Engineer: A phenylalanine stands out in a loop near the C-terminus of our target, a P-II family nitrogen regulatory protein from Oscillospiraceae.

The target sequence is MNLNELTVNDSYKLIITIVKKGTASKVVGATKKAGAKGGTILLGRGTAAKNVYLEILGINYDVEKEVILTFVKHEMAEEILQVIVAEAQLNKPGKGISFIVNISKLAGIFHLLKTH

The 76-residue minibinder starts as SSKRFEFKFDKPIEELTVRTTPDGEIEIRVKADGKELILDIPPDLQGLSRPELIAVIGAVVALVTGSKVEFRVEEN

The two are predicted to dock like this:
């Protein structure tokens, strides 16, 4: 086994959350308070200087939406999902979506999985 | 006219594939920078639009490469 290879397939889930622009920091803060151990990257905020997402998609999607990737331990995934749903009010139409996905393979060093 | 999506990342991408599995899941495979991530998006997700899926793919690639994602649209 290569000493630099890390495998977390059975221990972690990935929660993907798509919310209105400006909401992601609040959601990330709530998940960290609830015990999410991995770091969460706010992808889509602070993108390239000219709203590259808007140009690629041909809509205002990237300007109005943020994508959050949250790594959580398997046993915490449902609890953290409920925190996200509550904080972002995802039960209401047009507020966004969040879902748990399985990780079939994860190898290498991912800084999001390091604590502090 | 047609549109071309161009992705720009800080590291070379060895593999990026998106396919529907036999179970109807959307499988995303990314290999880059000595890292590999394979995700399965459940088939019962009915609120995920095409723009949202593209954003997810870009976010996943950015995670693997440790970079910001830049998208370009070029018309031919």
């Amino acid at each position: 086994m290569n000493l630099n290879e890390l495998t977390v397939n059975d221990s972690y889930k990935l929660i993907i959350t798509i919310v209105k622009k400006g909401t992601a920091s609040k959601v990330v803060g709530a998940t960290k308070k609830a015990g999410a151990k991995g770091g969460t990257i706010l992808l889509g905020r602070g993108t390239a200087a000219k709203n590259v997402y808007l140009e690629i998609l041909g809509i205002n999607y990237d300007v109005e939406k943020e994508v959050i990737l949250t790594f959580v331990k398997h046993e915490m995934a449902e609890e953290i999902l409920q925190v996200i749903v509550a904080e972002a009010q995802l039960n209401k139409p047009g507020k966004g979506i969040s879902f748990i996905v399985n990780i079939s393979k994860l190898a290498g060093i991912f800084h999001l999985l390091k604590t502090h | 006219s047609s549109k071309r999506f161009e992705f720009k990342f800080d590291k070379p991408i060895e593999e990026l594939t998106v396919r529907t599995t036999p179970d109807g899941e959307i499988e995303i495979r990314v290999k880059a920078d000595g890292k590999e991530l394979i995700l399965d998006i459940p088939p019962d997700l009915q609120g995920l639009s095409r723009p949202e899926l593209i954003a997810v793919i870009g976010a996943v690639v950015a995670l693997v490469t440790g970079s910001k994602v830049e998208f370009r649209v070029e018309e031919n």

How do they meet?

Analyst: That residue, target Phe110, touches binder Lys35, Leu63 and Val64. The binder's fourth strand pairs with target residues 102 to 107, and its helix covers a hydrophobic sheet. All structures and outcomes here are computed predictions, untested by experiment. Each variant is compared with the parent, the best design so far.

Engineer: Do Ile38Thr and Asn76Glu sacrifice binding strength?

Analyst: No, predicted strength is preserved, and the parent stays. On the pairing strand, Thr38 keeps the backbone hydrogen bonds to target Ser104 and Lys105, trading packing against Ser104 for another hydrogen bond. The binder's terminal residue makes no lasting contact.

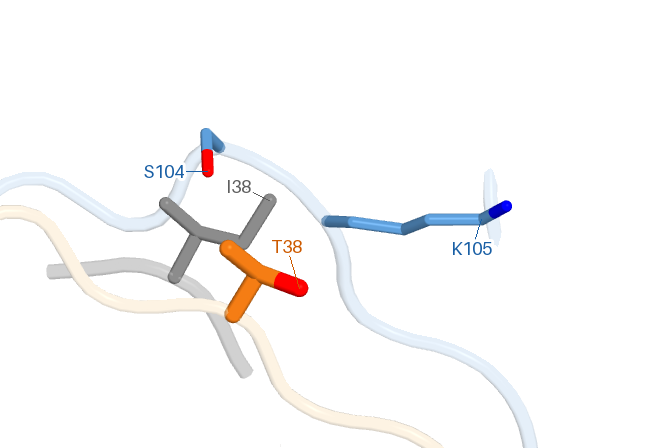
Ile38Thr beside target Ser104 and Lys105, with the old side chain gray, the new orange and target residues blue. In every panel, a dashed line is a polar contact in that particular model; the description keeps to bonds found in a majority of the models.

Engineer: Does binding rise after Ile38Val and Gly47Met?

Analyst: Yes, predicted binding rises, making this the parent. Val38 makes the same contacts as the threonine, while loop residue 47 loses a faint touch on target Ile97. The contacts don't explain the gain.

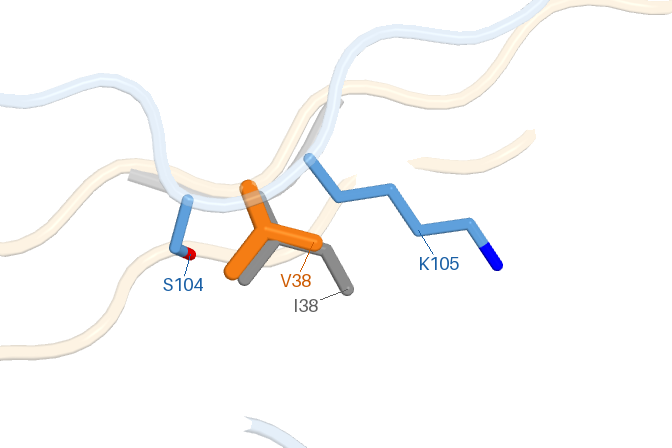
Ile38Val near target Ser104 and Lys105, with the old binder laid onto the new pose.

Engineer: Are Pro51Glu and Val73Ile tolerated without loss of affinity?

Analyst: Yes, with modelled affinity about unchanged, so the parent stays. Helix position 51 has no steady partner either way, and Ile73, on the fifth strand, only grazes target Val52.

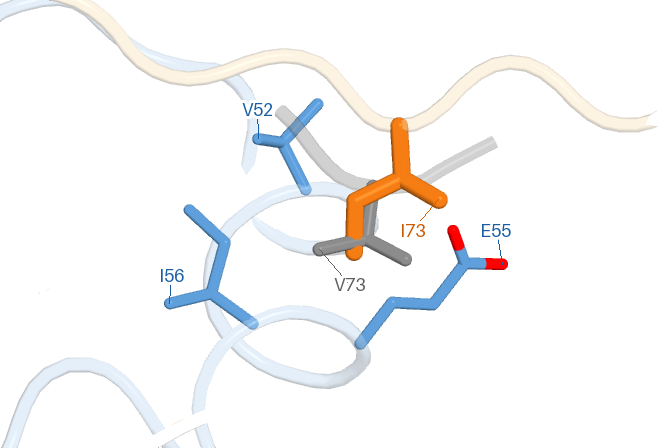
Val73Ile near target Val52, Glu55 and Ile56, with the old binder overlaid on the new pose.

Engineer: Do Arg19Lys and Pro51Gly cost binding strength?

Analyst: No, predicted strength holds level, and neither is kept. Position 19, on the second strand, stays out of the interface. In a shifted pose, target Tyr61 brushes Gly51 and meets binder Phe71, without evident benefit.

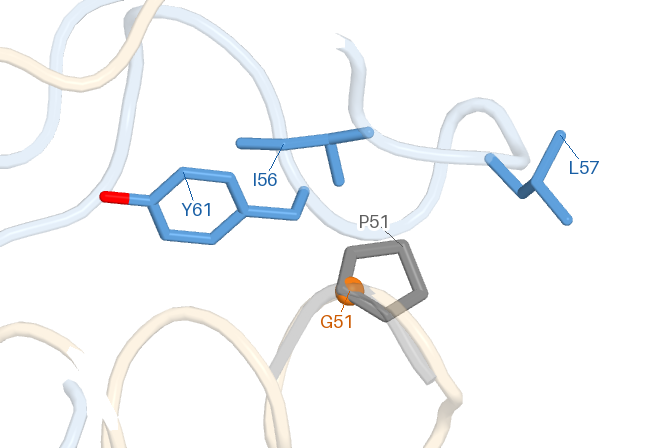
Pro51Gly near target Ile56, Leu57 and Tyr61, with the old binder overlaid on the new pose.

Engineer: Tell me whether binding rises after Leu37Ile and Leu45Ile.

Analyst: No, it stays flat in the prediction, and the parent stands. Strand residue 37 still rests against target Leu106, and loop residue 45 against target Phe99. Both spots seem to accept either isomer.

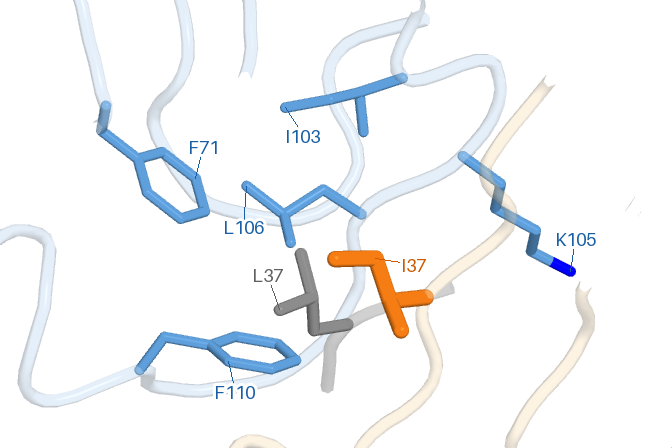
Leu37Ile among target Ile103, Leu106 and Phe110.

Engineer: Are Lys35Arg and Glu52Asp tolerated?

Analyst: Yes, and predicted affinity even improves, so both carry forward. Arg35 lies along target Gly108, Ile109 and Phe110, as lysine does. On the helix, Asp52 keeps target Ile18 and adds a salt bridge to Lys65 and a hydrogen bond to Tyr61. The shorter acid may place its charge better, though neither mutation is isolated.

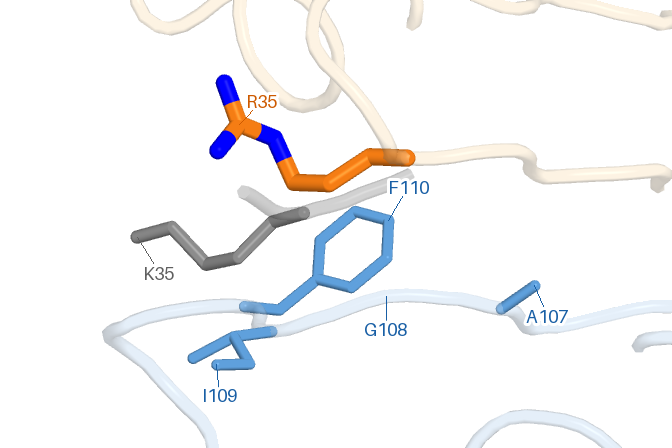
Lys35Arg beside target Gly108, Ile109 and Phe110.

Engineer: Do Val56Ala and Ala62Ser sacrifice strength?

Analyst: Yes, predicted strength drops, so both helix mutations are discarded. Ala56 still contacts target Ile16, and residue 62 exchanges a graze of target Leu57 for packing against Leu42. The pose shifts, but no clear cause emerges.

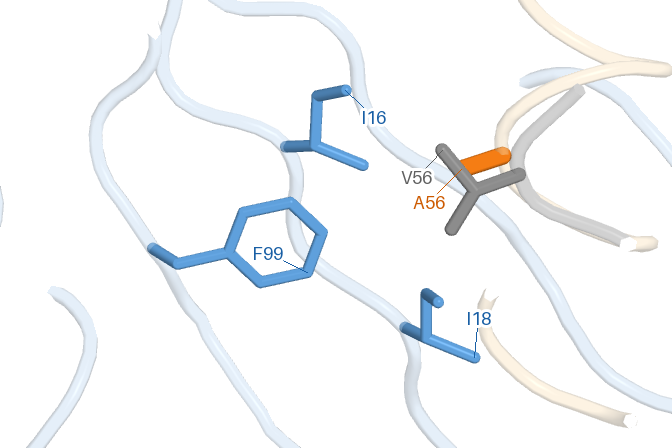
Val56Ala with target Ile16, Ile18 and Phe99.

Engineer: Does binding rise with Arg35Leu and Glu70Tyr?

Analyst: No, computed binding falls, and the parent stays. Tyr70, on the fifth strand, reaches target Glu55, but both Leu35 and binder Val64 lose target Phe110. A looser hold on that loop may be responsible.

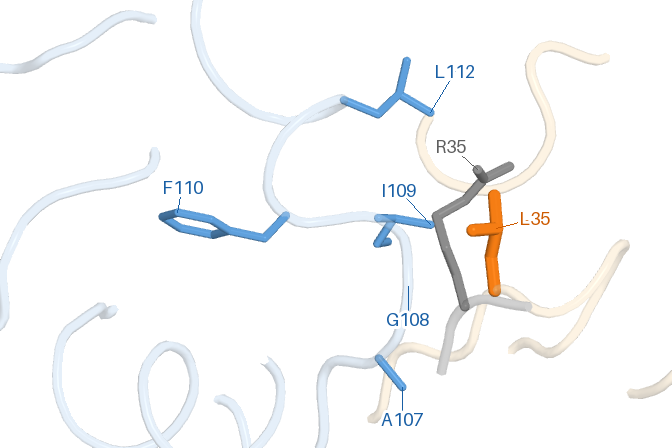
Arg35Leu beside target Gly108, Ile109, Phe110 and Leu112.

Engineer: Are Val60Phe and Arg72Ile tolerated without loss?

Analyst: No, predicted affinity is lost, and neither is kept. Where valine just reaches target Leu69, Phe60 presses against Leu14, Ile16 and Leu69. Ile72, on the fifth strand, newly skims target Val52 and Glu55. Despite the added contact, the ring may push the helix out of position.

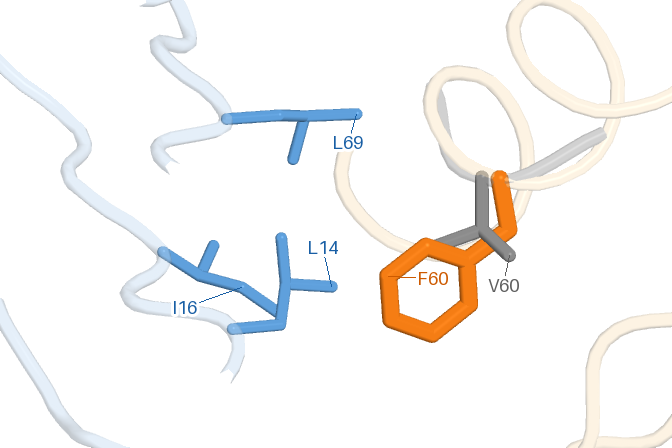
Val60Phe with target Leu14, Ile16 and Leu69.

Engineer: Do Ala59Ile and Phe71Trp sacrifice strength?

Analyst: Yes, predicted strength falls sharply, so the parent stays. There, helix residue Ala59 sits against target Leu42 and Leu69, and strand residue Phe71 against target Asn60 and Tyr61. The variant cannot be placed reliably, so crowding by either larger side chain is only a guess.

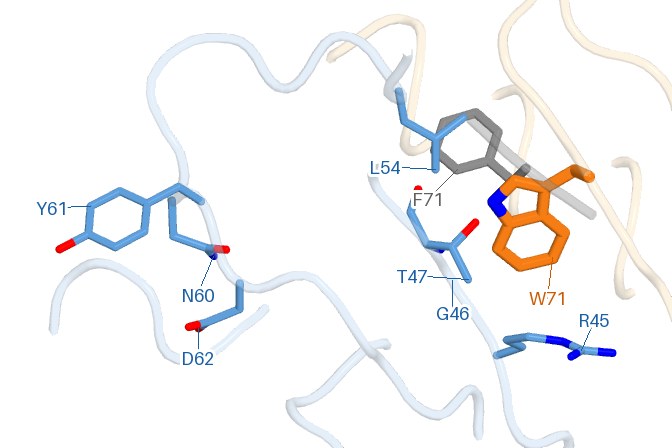
Phe71Trp near target Asn60, Tyr61 and Asp62.

Engineer: Determine whether binding rises after Ala55Leu and Val56Ala.

Analyst: Yes, it is predicted to rise, giving a new parent. Helix residue 55 leaves target Tyr61 for light contact with Ile18, Arg45, Lys65 and Val67, while Ala56 keeps target Ile16. Val56Ala also appears in a losing variant, so leucine's reach, or the large and small pairing, may be what helps.

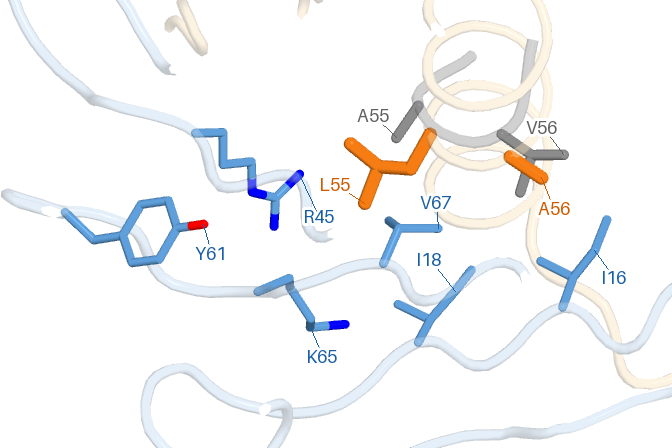
Ala55Leu and Val56Ala among target Ile16, Ile18, Lys65 and Val67.

Engineer: Are Asp40Asn and Gly58Ala tolerated?

Analyst: Yes, with expected affinity about unchanged, and the parent stays. Asn40 retains the backbone pairing with target Asn102 and the hydrogen bond to Ser104, suggesting the charge is dispensable. Helix position 58 remains without a steady partner.

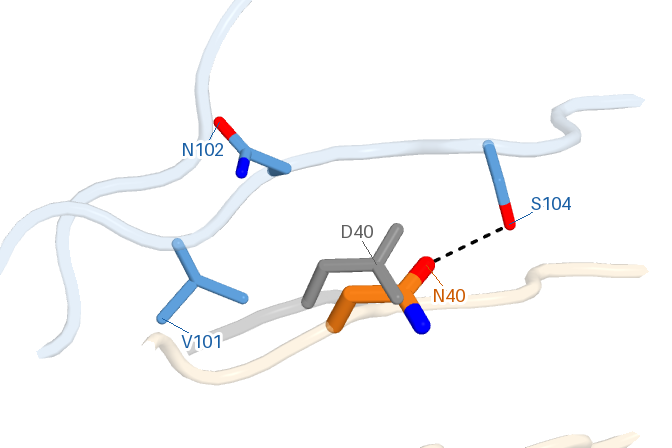
Asp40Asn beside target Val101, Asn102 and Ser104.

Engineer: Do Arg35Ile and Glu75Lys give up strength?

Analyst: Yes, a great deal in the prediction, so both are dropped. Ile35 keeps target Phe110 but loses Gly108 and Ile109, and binder Val64 again loses Phe110. Strand position 75 stays uninvolved. A short, branched side chain may be unable to span the loop.

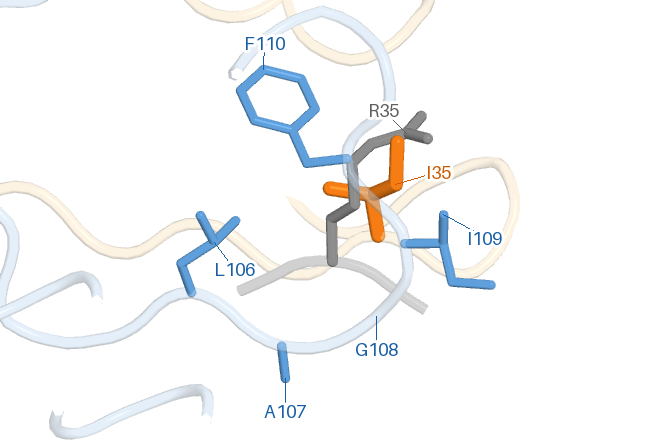
Arg35Ile beside target Gly108, Ile109 and Phe110.

Engineer: Does binding rise after Arg35Gln and Glu36Gln?

Analyst: No, modelled binding falls steeply, and the parent stands. Gln36 keeps its backbone bond to target Ala107 but loses the salt bridge to Lys105. Binder residues 35, 63 and 64 all lose target Phe110. Either missing charge could matter.

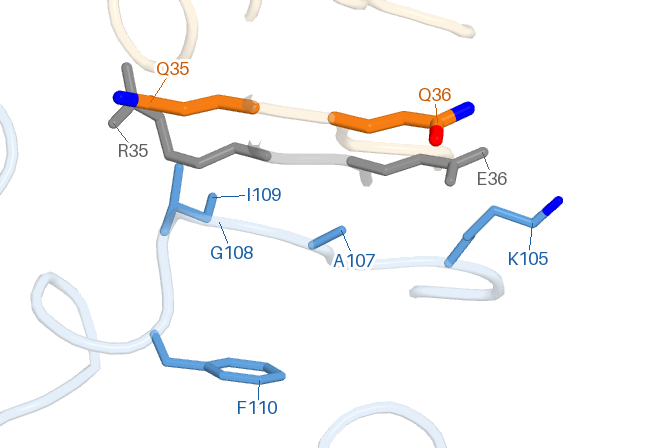
Arg35Gln and Glu36Gln with target Lys105, Ala107 and Phe110.

Engineer: Are Leu45Val and Pro51Asp tolerated?

Analyst: Yes, and predicted affinity even improves, so this becomes the parent. Val45 still meets target Phe99, and Asp51 has no steady contact. As the pose shifts, binder Arg35 gains a hydrogen bond to the backbone of target Ile109, so the benefit may be indirect.

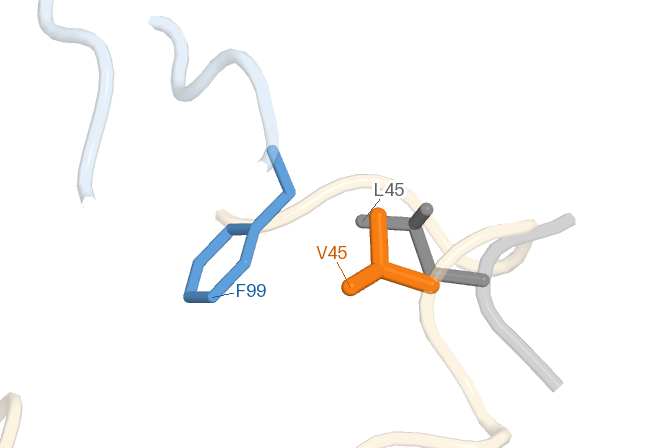
Leu45Val beside target Phe99.

Engineer: Do Ala62Ser and Leu63Ala sacrifice strength?

Analyst: Yes, computed strength is sacrificed, and neither is kept. On the helix, Leu63 nestles among target Ile41, Leu69, Phe71, Phe110 and Leu112. Alanine only grazes part of that hydrophobic pocket, probably leaving it underfilled. Residue 62 loses just a faint touch on target Ile56.

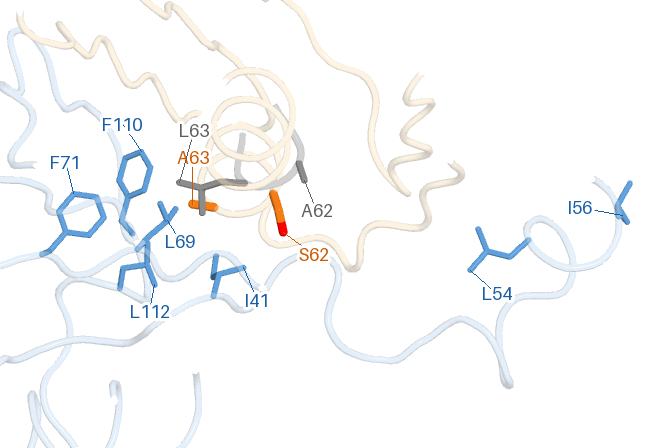
Leu63Ala and Ala62Ser among target Ile41, Leu69, Phe71, Phe110 and Leu112.

Engineer: Does binding rise with Leu48Ser and Ala59Ile?

Analyst: No, predicted binding falls far, with no dependable pose, so the parent stays. Its loop residue Leu48 covers target Phe99, and its Ala59 faces target Val67 and Leu69. Both Ala59Ile variants fare badly, suggesting little room there, though a polar serine beside Phe99 could also hurt.

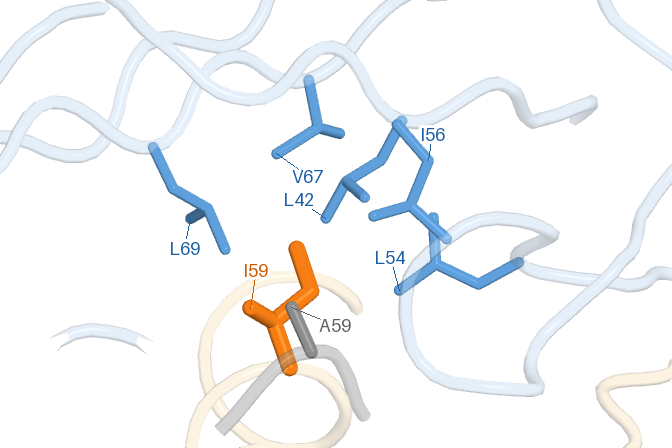
Ala59Ile near target Leu42, Val67 and Leu69.

Engineer: Are Gln46Pro and Ala62Ser tolerated?

Analyst: Yes, with predicted affinity about the same, and the parent stays. Loop residue Pro46 newly brushes target Ile97, and residue 62 grazes target Leu42 instead of Ile56. Both seem peripheral.

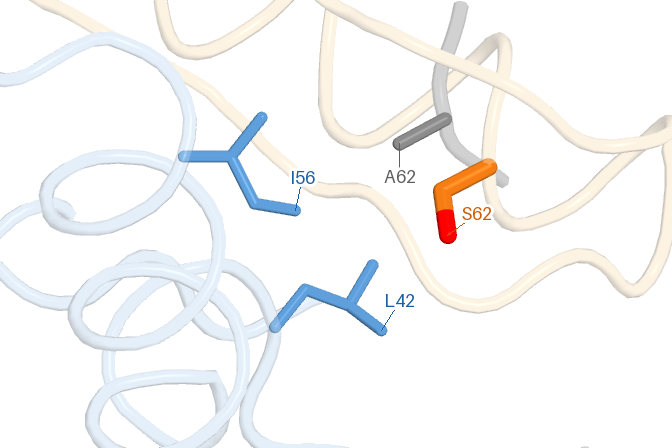
Ala62Ser near target Leu42 and Ile56.

Engineer: Which design is best overall?

Analyst: The current parent, carrying Lys35Arg, Ile38Val, Leu45Val, Gly47Met, Pro51Asp, Glu52Asp, Ala55Leu and Val56Ala. It is predicted to bind far better than the start, with a confidently modelled interface.

Its sequence is SSKRFEFKFDKPIEELTVRTTPDGEIEIRVKADGRELVLDIPPDVQMLSRDDLILAIGAVVALVTGSKVEFRVEEN

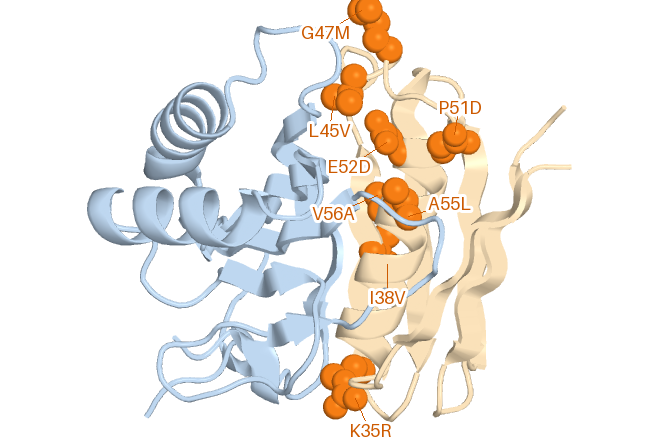
The final complex, with the target pale blue, the binder pale orange and side chains changed from the start as orange spheres.

Engineer: What does this target want from a binder?

Analyst: The predictions favor a strand that pairs with the target's backbone through binder positions 36, 38 and 40. Along it, they favor Arg35 against the target's Phe110 loop, Glu36 opposite target Lys105, and aliphatic side chains at 37, 39 and 41. Hydrophobic binder residues at 45 and 48 cover target Phe99.

On the helix, they favor Asp52 near target Lys65, Leu55 beside a small Ala56, alanine at 59, Leu63 filling its pocket and Val64 against target Phe110. Because mutations come in pairs, individual preferences remain inferences. Still, the predictions argue against added bulk at 59 or 60, shrinking 63, and removing the charges at 35 and 36.